# Reshaping an antibody's interface with a bacterial WYL domain protein

The target, a bacterial WYL domain-containing protein: MQQTDIDKLLRTAIRECRLVAFMLDQRPRRGEPHDYGLIDGEARLFFYQTGGASSSGRPLGWRWAVLSRVSDLHLLSEHFAGTRPAPSGRHVKWDTLLATVSPRDTNMEHTDEA

The starting antibody Fv: VH: EVQLQQSGTVLARPGASVKMSCEASGYTFTDYSMHWVKQRPGQGLEWIGAINTEDGKASYIQKFKGKAKLTAVTSTTSVYMELSSLTNEDSAVYYCTLQFDENGRAYWGQGTLVTVSA VL: EIVLTQSPVTLSVTPGDSVSLSCRASRDILAFLHWFQQTSHESPRLLIKYAKELESGIPSRFSGSGSGTDFTLSINSVETEDFGMYFCQQDIDQPYTFGGGTKLEIK

This is the structural model for those sequences.
């Protein structure tokens, strides 16, 4: 999957509050993509893992994904409600924030006019 | 210590409705969606739908849209499934299930047998 | 809807035999494939999660393999308590579908 395909998919997922699934370090991950951007020239996703494996043995919770280590990214049909109470990726010092989840209102009818 | 306790056997007539329950304990009820699965006698497993226990939103496989209705009651940590316009095709065991909790475990209720007969 | 096709439908074996059960997905589900056992009229029991991760308390004679669309459950040296139904399930995306099952029966 090319980098431009990953960018378009993540922007769509975040805008529409849709879950994503992918491989990260040979482990399957499924979760809510919340914040996508650049830190020190490196593309990263801050997501809430709702399923899949993890090295800690705890499959749920906030996770970072360095996008160069992500493969097989899938956009899912399942939706999530929007921002979670905390922590939010909005408090992270991004060099460039490319996309971020809108507040919880109506995730099915949400439209960002960029 | 997680338990999913389901309501008892239901005998119903064609055309009626039935409402069954799944009471959850041993975890924070609003942290996990509850899923429902149908199994006809001697048959395989069929996913019906799920309800987000935090906001009450449900989703269903197409076959069960309009047939099943899922609701959640936080004060009693219970999920309900109502099946309407019953036919003998609705005679089955119905399970509620949680998959997976924060420790990676799956839980199934004991099942509710529904028998539809004239 | 993601279709899971299990084969064979029935597998007749003698205790001590080693067997493999197949589950094929209609599209890529990464490793979001789980195996369940149902040996009575009781609720299904989780054996393997995420294609190959053995659930706590499950004997090591069970193992899983595969990713993408082709998955296998292996039972090394079948024991008498292993006879029953085996189902695969995917949970990558809703609806979370099951395979039709494989019956493991004594020859």
């Amino acid at each position: 999957m090319q980098q431009t395909d990953i960018d378009k998919l993540l922007r769509t997922a975040i805008r529409e509050c849709r879950l994503v699934a992918f491989m990260l370090d040979q482990r399957p991950r499924r979760g809510e993509p919340h914040d996508y951007g650049l830190i020190d020239g490196e593309a990263r996703l801050f997501f809430y893992q709702t399923g899949g494996a993890s090295s800690s043995g705890r499959p749920l919770g906030w996770r970072w994904a360095v996008l160069s280590r992500v493969s097989d990214l899938h956009l899912l049909s399942e939706h999530f409600a929007g921002t979670r109470p905390a922590p939010s990726g909005r408090h992270v010092k991004w060099d460039t924030l490319l996309a971020t989840v809108s507040p919880r209102d109506t995730n099915m009818e949400h439209t960002d006019e960029a | 210590e997680v338990q999913l306790q389901q309501s008892g056997t239901v005998l119903a007539r064609p055309g009626a409705s039935v409402k069954m329950s799944c009471e959850a304990s041993g975890y924070t009820f609003t942290d996990y969606s509850m899923h429902w699965v149908k199994q006809r006698p001697g048959q395989g497993l069929e996913w019906i739908g799920a309800i987000n226990t935090e906001d009450g939103k449900a989703s269903y496989i197409q076959k069960f849209k309009g047939k099943a209705k899922l609701t959640a009651v936080t004060s009693t940590t219970s999920v309900y499934m109502e099946l309407s316009s019953l036919t003998n095709e609705d005679s089955a065991v119905y399970y509620c299930t949680l998959q997976f909790d924060e420790n990676g475990r799956a839980y199934w209720g004991q099942g509710t047998l529904v028998t539809v007969s004239a | 809807e993601i279709v899971l096709t299990q084969s064979p439908v029935t597998l007749s074996v003698t205790p001590g035999d080693s067997v493999s059960l197949s589950c094929r997905a209609s599209r890529d589900i990464l490793a979001f494939l789980h195996w369940f056992q149902q040996t009575s009229h009781e609720s299904p029991r989780l054996l393997i999660k995420y294609a190959k991760e053995l659930e706590s308390g499950i004997p090591s004679r069970f193992s899983g393999s595969g990713s993408g669309t082709d998955f296998t459950l292996s039972i090394n040296s079948v024991e008498t308590e292993d006879f029953g139904m085996y189902f695969c399930q995917q949970d990558i995306d809703q609806p979370y579908t099951f395979g039709g099952g494989t019956k493991l029966e004594i020859k």

At the start, the light chain covered target strand residues Ala21 to Met23 and Pro28 to Arg30, and loop residues including Gly52 and the stretch from Asp72 to Glu78. Heavy-chain Glu102 formed a salt bridge with target Arg58. Numbering is sequential along each chain.

Every structure and outcome here was computed, with nothing measured in a lab.

## Mutant 1

With arginine in place of heavy-chain Asn103 and leucine in place of light-chain Phe32, predicted binding fell sharply below the starting design's. The phenylalanine had covered target Pro28, Arg29, Arg30 and Gly52, while leucine reached only Pro28, suggesting this surface suits a broad ring. Arg103 merely grazed target Gly57.

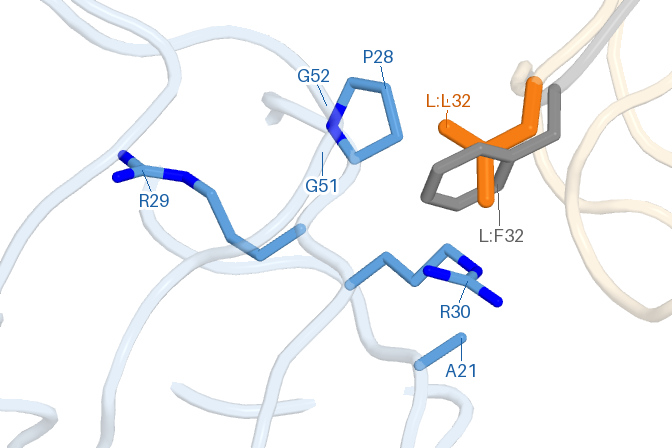
Leucine (orange) in place of light-chain Phe32 (gray), with target residues in blue, including Pro28, Arg29 and Arg30. In every panel, a dashed line is a polar contact in that particular model; the description keeps to bonds found in a majority of the models.

## Mutant 2

With isoleucine in place of heavy-chain Ser33 and arginine in place of heavy-chain Lys57, the antibody was expected to bind more tightly. Neither old residue had touched the target steadily, nor did Ile33, but the longer Arg57 reached target Thr111, which may have helped. Both changes entered the running best.

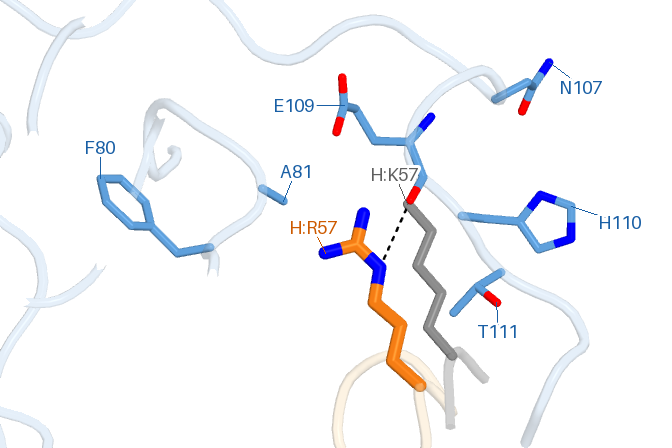
Arginine in place of heavy-chain Lys57, near target His110 and Thr111.

## Mutant 3

Together, tryptophan in place of light-chain Phe32 and threonine in place of light-chain Asp91 appeared to disfavor predicted binding. Tryptophan added target Gly51 to the old ring's contacts, and position 91 still only brushed target Arg30. However, the antibody shifted, and light-chain Leu30 lost target Ala21 and Phe22. The larger ring may have fitted only at a neighbor's expense.

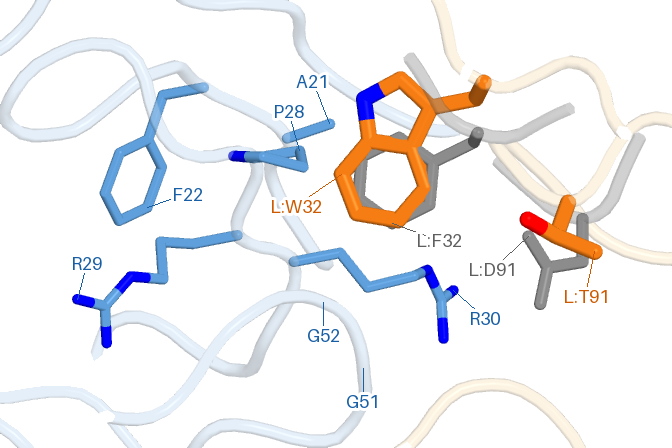
Tryptophan and threonine in place of light-chain Phe32 and Asp91, near target Pro28, Arg30 and Gly51.

## Mutant 4

Built with methionine in place of heavy-chain Ala58 and valine in place of light-chain Ala31, this mutant was predicted to bind more strongly than the running best. Valine kept alanine's contact with target Pro28 and added Met23, a plausible hydrophobic gain. Met58 only grazed target Asp112. The pose also moved, bringing heavy-chain Ile33 against target Leu60 and letting heavy-chain Glu54 hydrogen-bond to target Tyr48. Both changes were kept.

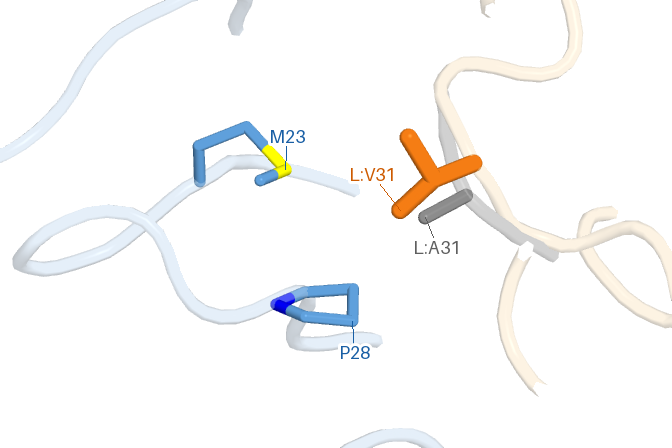
Valine in place of light-chain Ala31, beside target Met23 and Pro28.

## Mutant 5

Glycine in place of heavy-chain Ser59, with leucine in place of light-chain Ile92, was expected to weaken binding. Glycine gave up serine's contact with target Asp112. Leucine kept the backbone hydrogen bond to target Arg30 but traded Ala21 for Leu76, so side-chain shape may matter here.

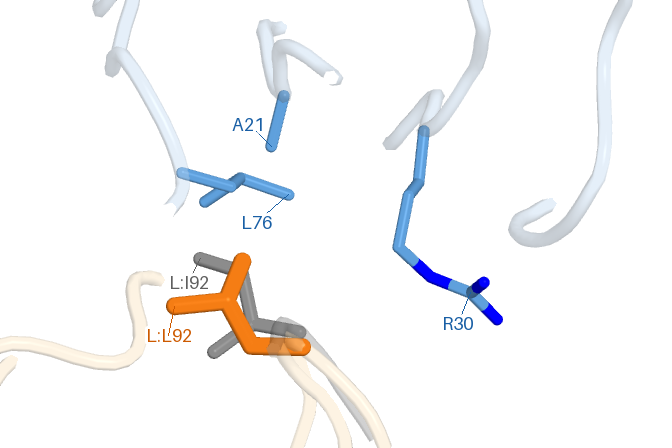
Leucine in place of light-chain Ile92, near target Ala21, Arg30 and Leu76.

## Mutant 6

With glutamate in place of heavy-chain Tyr32 and serine in place of light-chain Asp93, predicted binding dropped far below the running best. Despite the nearby negative charge, aspartate had hydrogen-bonded to target Ser77 and the backbone of Ser77 and Glu78. The shorter serine lost those bonds, and glutamate lost tyrosine's contact with target Pro59. Either loss could have been costly.

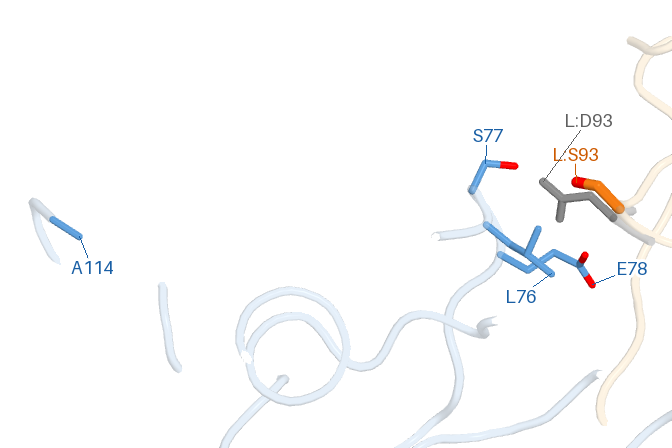
Serine in place of light-chain Asp93, beside target Leu76, Ser77 and Glu78.

## Mutant 7

With isoleucine in place of heavy-chain Phe100 and threonine in place of light-chain Gln94, tighter binding was expected. Position 100 had no steady target contact before or after. Threonine stayed against target Glu78 without glutamine's hydrogen bond, while light-chain Ile92 gained target Leu76. These contacts do not clearly explain the gain. Both changes were carried forward.

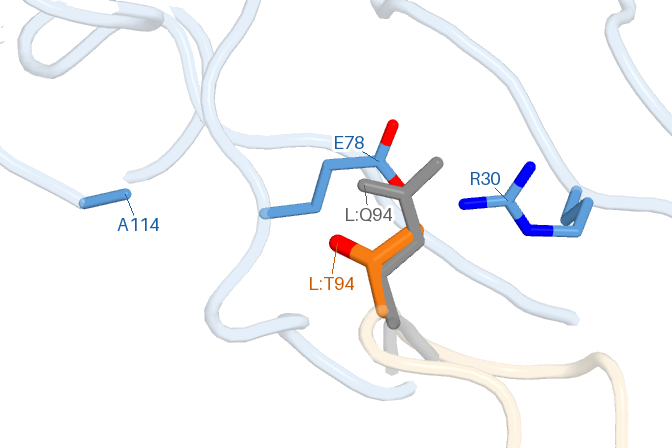
Threonine in place of light-chain Gln94, near target Arg30 and Glu78.

## Mutant 8

Glycine in place of light-chain Tyr50 and phenylalanine in place of light-chain Ile92 jointly lowered predicted binding. Tyrosine had rested against target Pro28 and Gly52 and hydrogen-bonded to the Gly52 backbone, all of which glycine lost. Phe92 added target His74, but light-chain Asp28 stopped packing there.

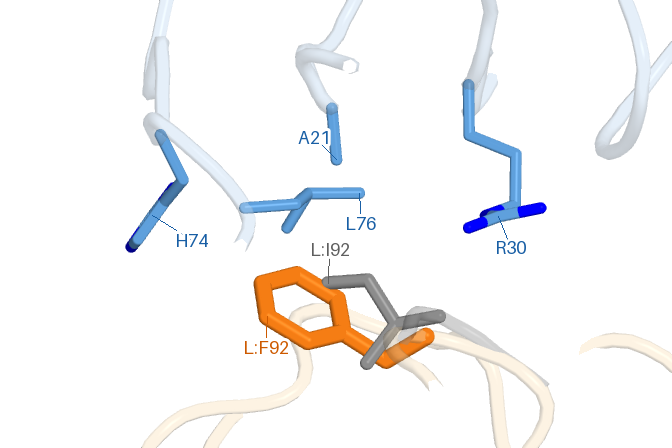
Phenylalanine in place of light-chain Ile92, among target Ala21, His74 and Leu76.

## Mutant 9

Carrying phenylalanine in place of heavy-chain Tyr32 and threonine in place of light-chain Tyr50, this mutant was a weaker predicted binder than the running best. Phenylalanine still met target Pro59 but, lacking a hydroxyl, lost the hydrogen bond to the Gly57 backbone. Threonine kept target Pro28 but lost Gly52. Both tyrosines seemed suited to reaching exposed backbone at glycines.

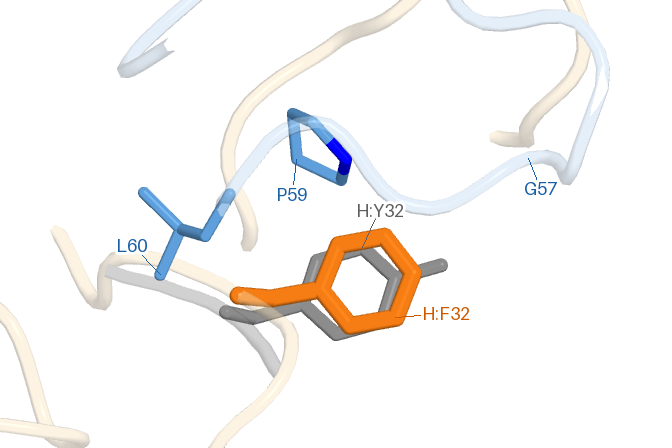
Phenylalanine in place of heavy-chain Tyr32, near target Gly57 and Pro59.

## Mutant 10

Glutamine in place of light-chain Thr94, with phenylalanine in place of light-chain Tyr96, was expected to leave binding about the same. Position 94 still touched target Glu78, and Phe96 lay against target Arg30 instead of hydrogen-bonding to it. Ring contact with the arginine may have compensated. The running best was unchanged.

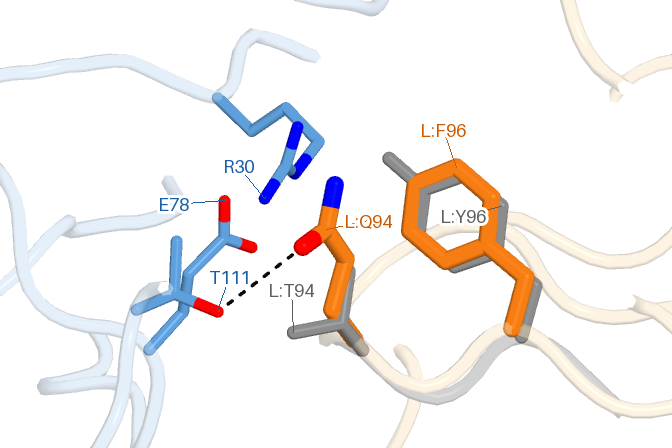
Glutamine and phenylalanine in place of light-chain Thr94 and Tyr96, near target Arg30 and Glu78.

## Mutant 11

Once tryptophan stood in place of heavy-chain Asp55 and aspartate in place of heavy-chain Glu102, predicted binding decreased. The old residues had formed salt bridges with target Arg84 and Arg27, respectively. Tryptophan leaned on Arg84 and Pro85, while the shorter Asp102 hydrogen-bonded to target Ser54. Heavy-chain Glu54 picked up Arg84, but heavy-chain Asp31 lost its salt bridge to target Arg58. Poorer charge pairing is a plausible cause.

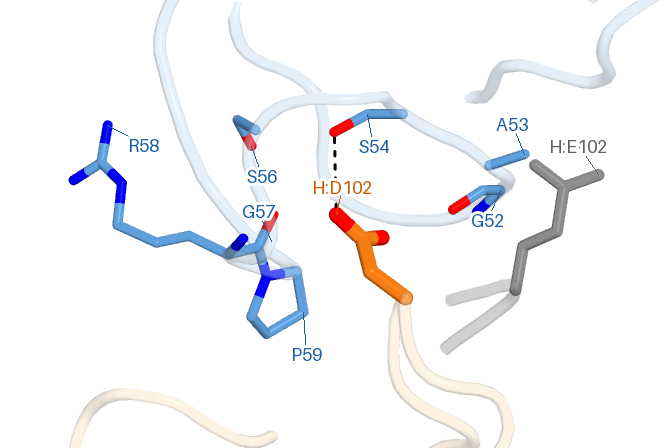
Aspartate in place of heavy-chain Glu102, near target Ala53, Ser54 and Gly57.

## Mutant 12

With tryptophan in place of heavy-chain Asp55 and glutamine in place of light-chain Thr94, the antibody was expected to bind less tightly. Tryptophan traded the salt bridge with target Arg84 for contact with Ala81, and heavy-chain Asp31 again lost target Arg58. Gln94 stayed against target Glu78 and had been tolerated in mutant 10, making tryptophan the likelier cause.

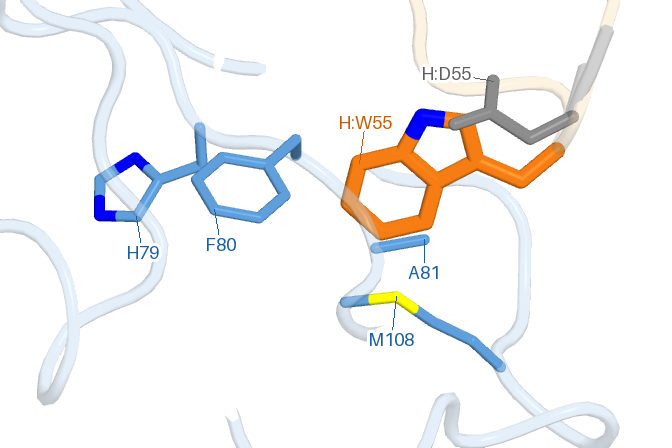
Tryptophan in place of heavy-chain Asp55, near target Phe80 and Ala81, with the old antibody laid onto the new pose.

## Mutant 13

Serine in place of heavy-chain Asp55 and arginine in place of light-chain Tyr96 together appeared to disfavor predicted binding. The pose shifted and neither new residue held a steady contact, forfeiting the salt bridge to target Arg84 and the hydrogen bond to target Arg30. The new arginine may have been repelled by Arg30.

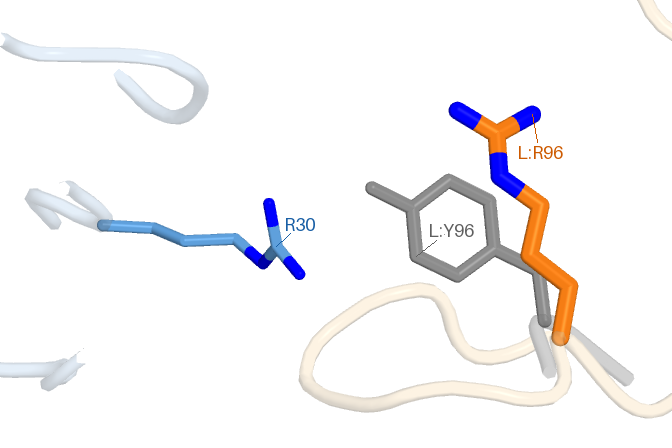
Arginine in place of light-chain Tyr96, with target Arg30.

## Mutant 14

Built with glutamine in place of light-chain Arg27 and asparagine in place of light-chain Tyr50, this mutant was modelled as weaker than the running best. Position 27 lost only a glancing contact with target Ser77. Asparagine kept target Pro28 but seemed too short to reach Gly52, and heavy-chain contacts with target Thr50 and Pro59 also disappeared.

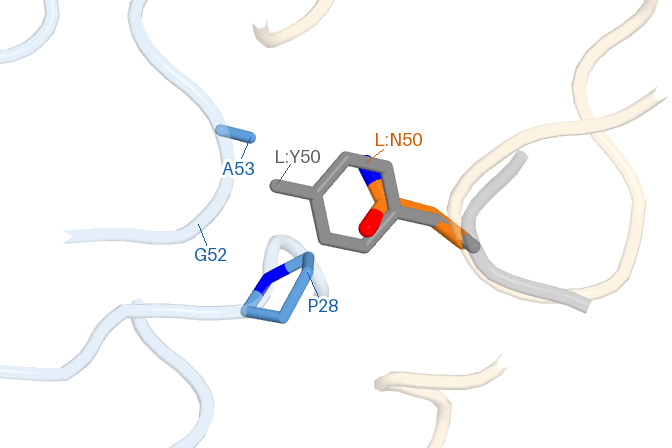
Asparagine in place of light-chain Tyr50, near target Pro28 and Gly52.

## Mutant 15

Proline in place of heavy-chain Glu54, with leucine in place of light-chain Tyr50, was expected to weaken binding. Proline lost glutamate's hydrogen bond to target Tyr48 and salt bridge to Arg58. Leucine touched target Pro28 and Ala53 but could not hydrogen-bond to Gly52. Every replacement of Tyr50 lost that bond, though each came with another change.

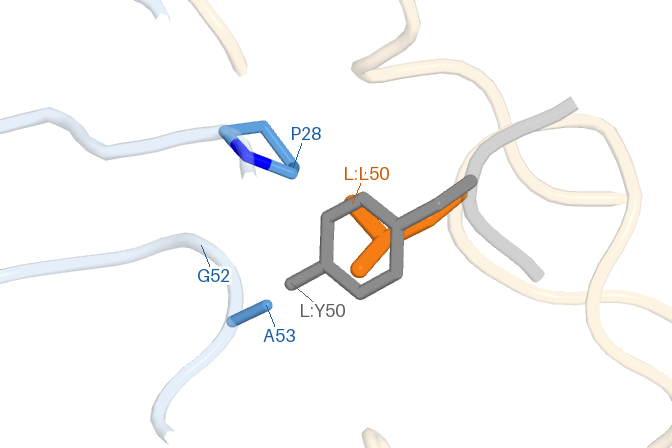
Leucine in place of light-chain Tyr50, near target Pro28, Gly52 and Ala53.

## Mutant 16

With aspartate in place of heavy-chain Asn103 and phenylalanine in place of light-chain Asp93, predicted binding fell far below the running best. Asp103 lost asparagine's hydrogen bond to the target Ser54 backbone. Phenylalanine kept target Leu76 but lost the hydrogen bonds to Ser77 and Glu78. Both positions had figured in earlier large drops, so either could be responsible.

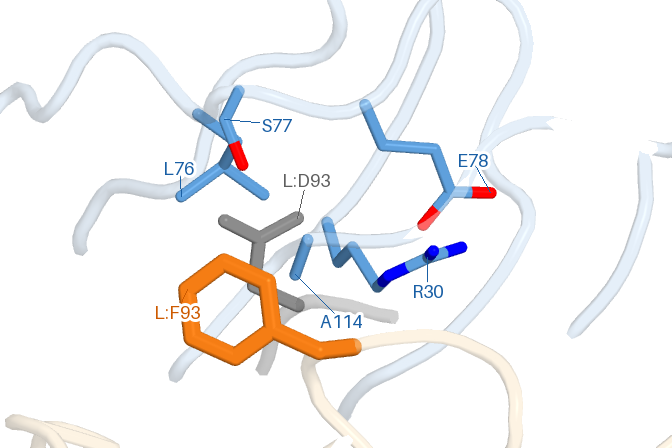
Phenylalanine in place of light-chain Asp93, beside target Leu76, Ser77 and Glu78.

## What this target wants

The best design was mutant 7, with a confidently modelled interface and far stronger predicted binding than the start. It had gained heavy-chain Ile33, Arg57, Met58 and Ile100, and light-chain Val31 and Thr94.

Its sequence: VH: EVQLQQSGTVLARPGASVKMSCEASGYTFTDYIMHWVKQRPGQGLEWIGAINTEDGRMSYIQKFKGKAKLTAVTSTTSVYMELSSLTNEDSAVYYCTLQIDENGRAYWGQGTLVTVSA VL: EIVLTQSPVTLSVTPGDSVSLSCRASRDILVFLHWFQQTSHESPRLLIKYAKELESGIPSRFSGSGSGTDFTLSINSVETEDFGMYFCQQDIDTPYTFGGGTKLEIK

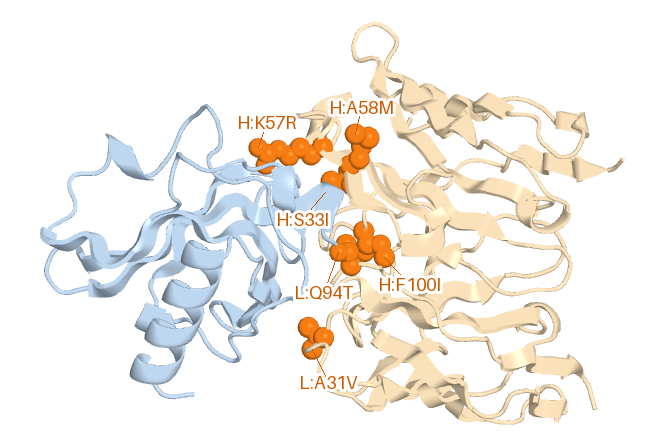
The final complex, with the target pale blue, the antibody pale orange and side chains that differ from the start as orange spheres.

Since changes came in pairs, preferences at single positions remain inferences. On the light chain, the predictions favored hydrophobic Leu30, Val31 and Ile92 over target Ala21 to Met23, and Phe32 across target Pro28 to Arg30. They also favored Tyr50 reaching the target Gly52 backbone, Asp93 hydrogen-bonding to target Ser77 and Glu78, and an aromatic ring at 96 facing target Arg30.

On the heavy chain, they favored acids facing the target's arginines: Asp31 and Glu54 at Arg58, Asp55 at Arg84, and Glu102 at Arg27. Heavy-chain Tyr32 and Asn103 supplied hydrogen bonds to the backbone of target Gly57 and Ser54.

The predictions argued against resizing light-chain Phe32, replacing light-chain Tyr50, removing the charge at heavy-chain 55, or placing arginine opposite target Arg30. Above all, they favored keeping light-chain Asp93 and heavy-chain Asn103, since every large drop involved changing at least one of them.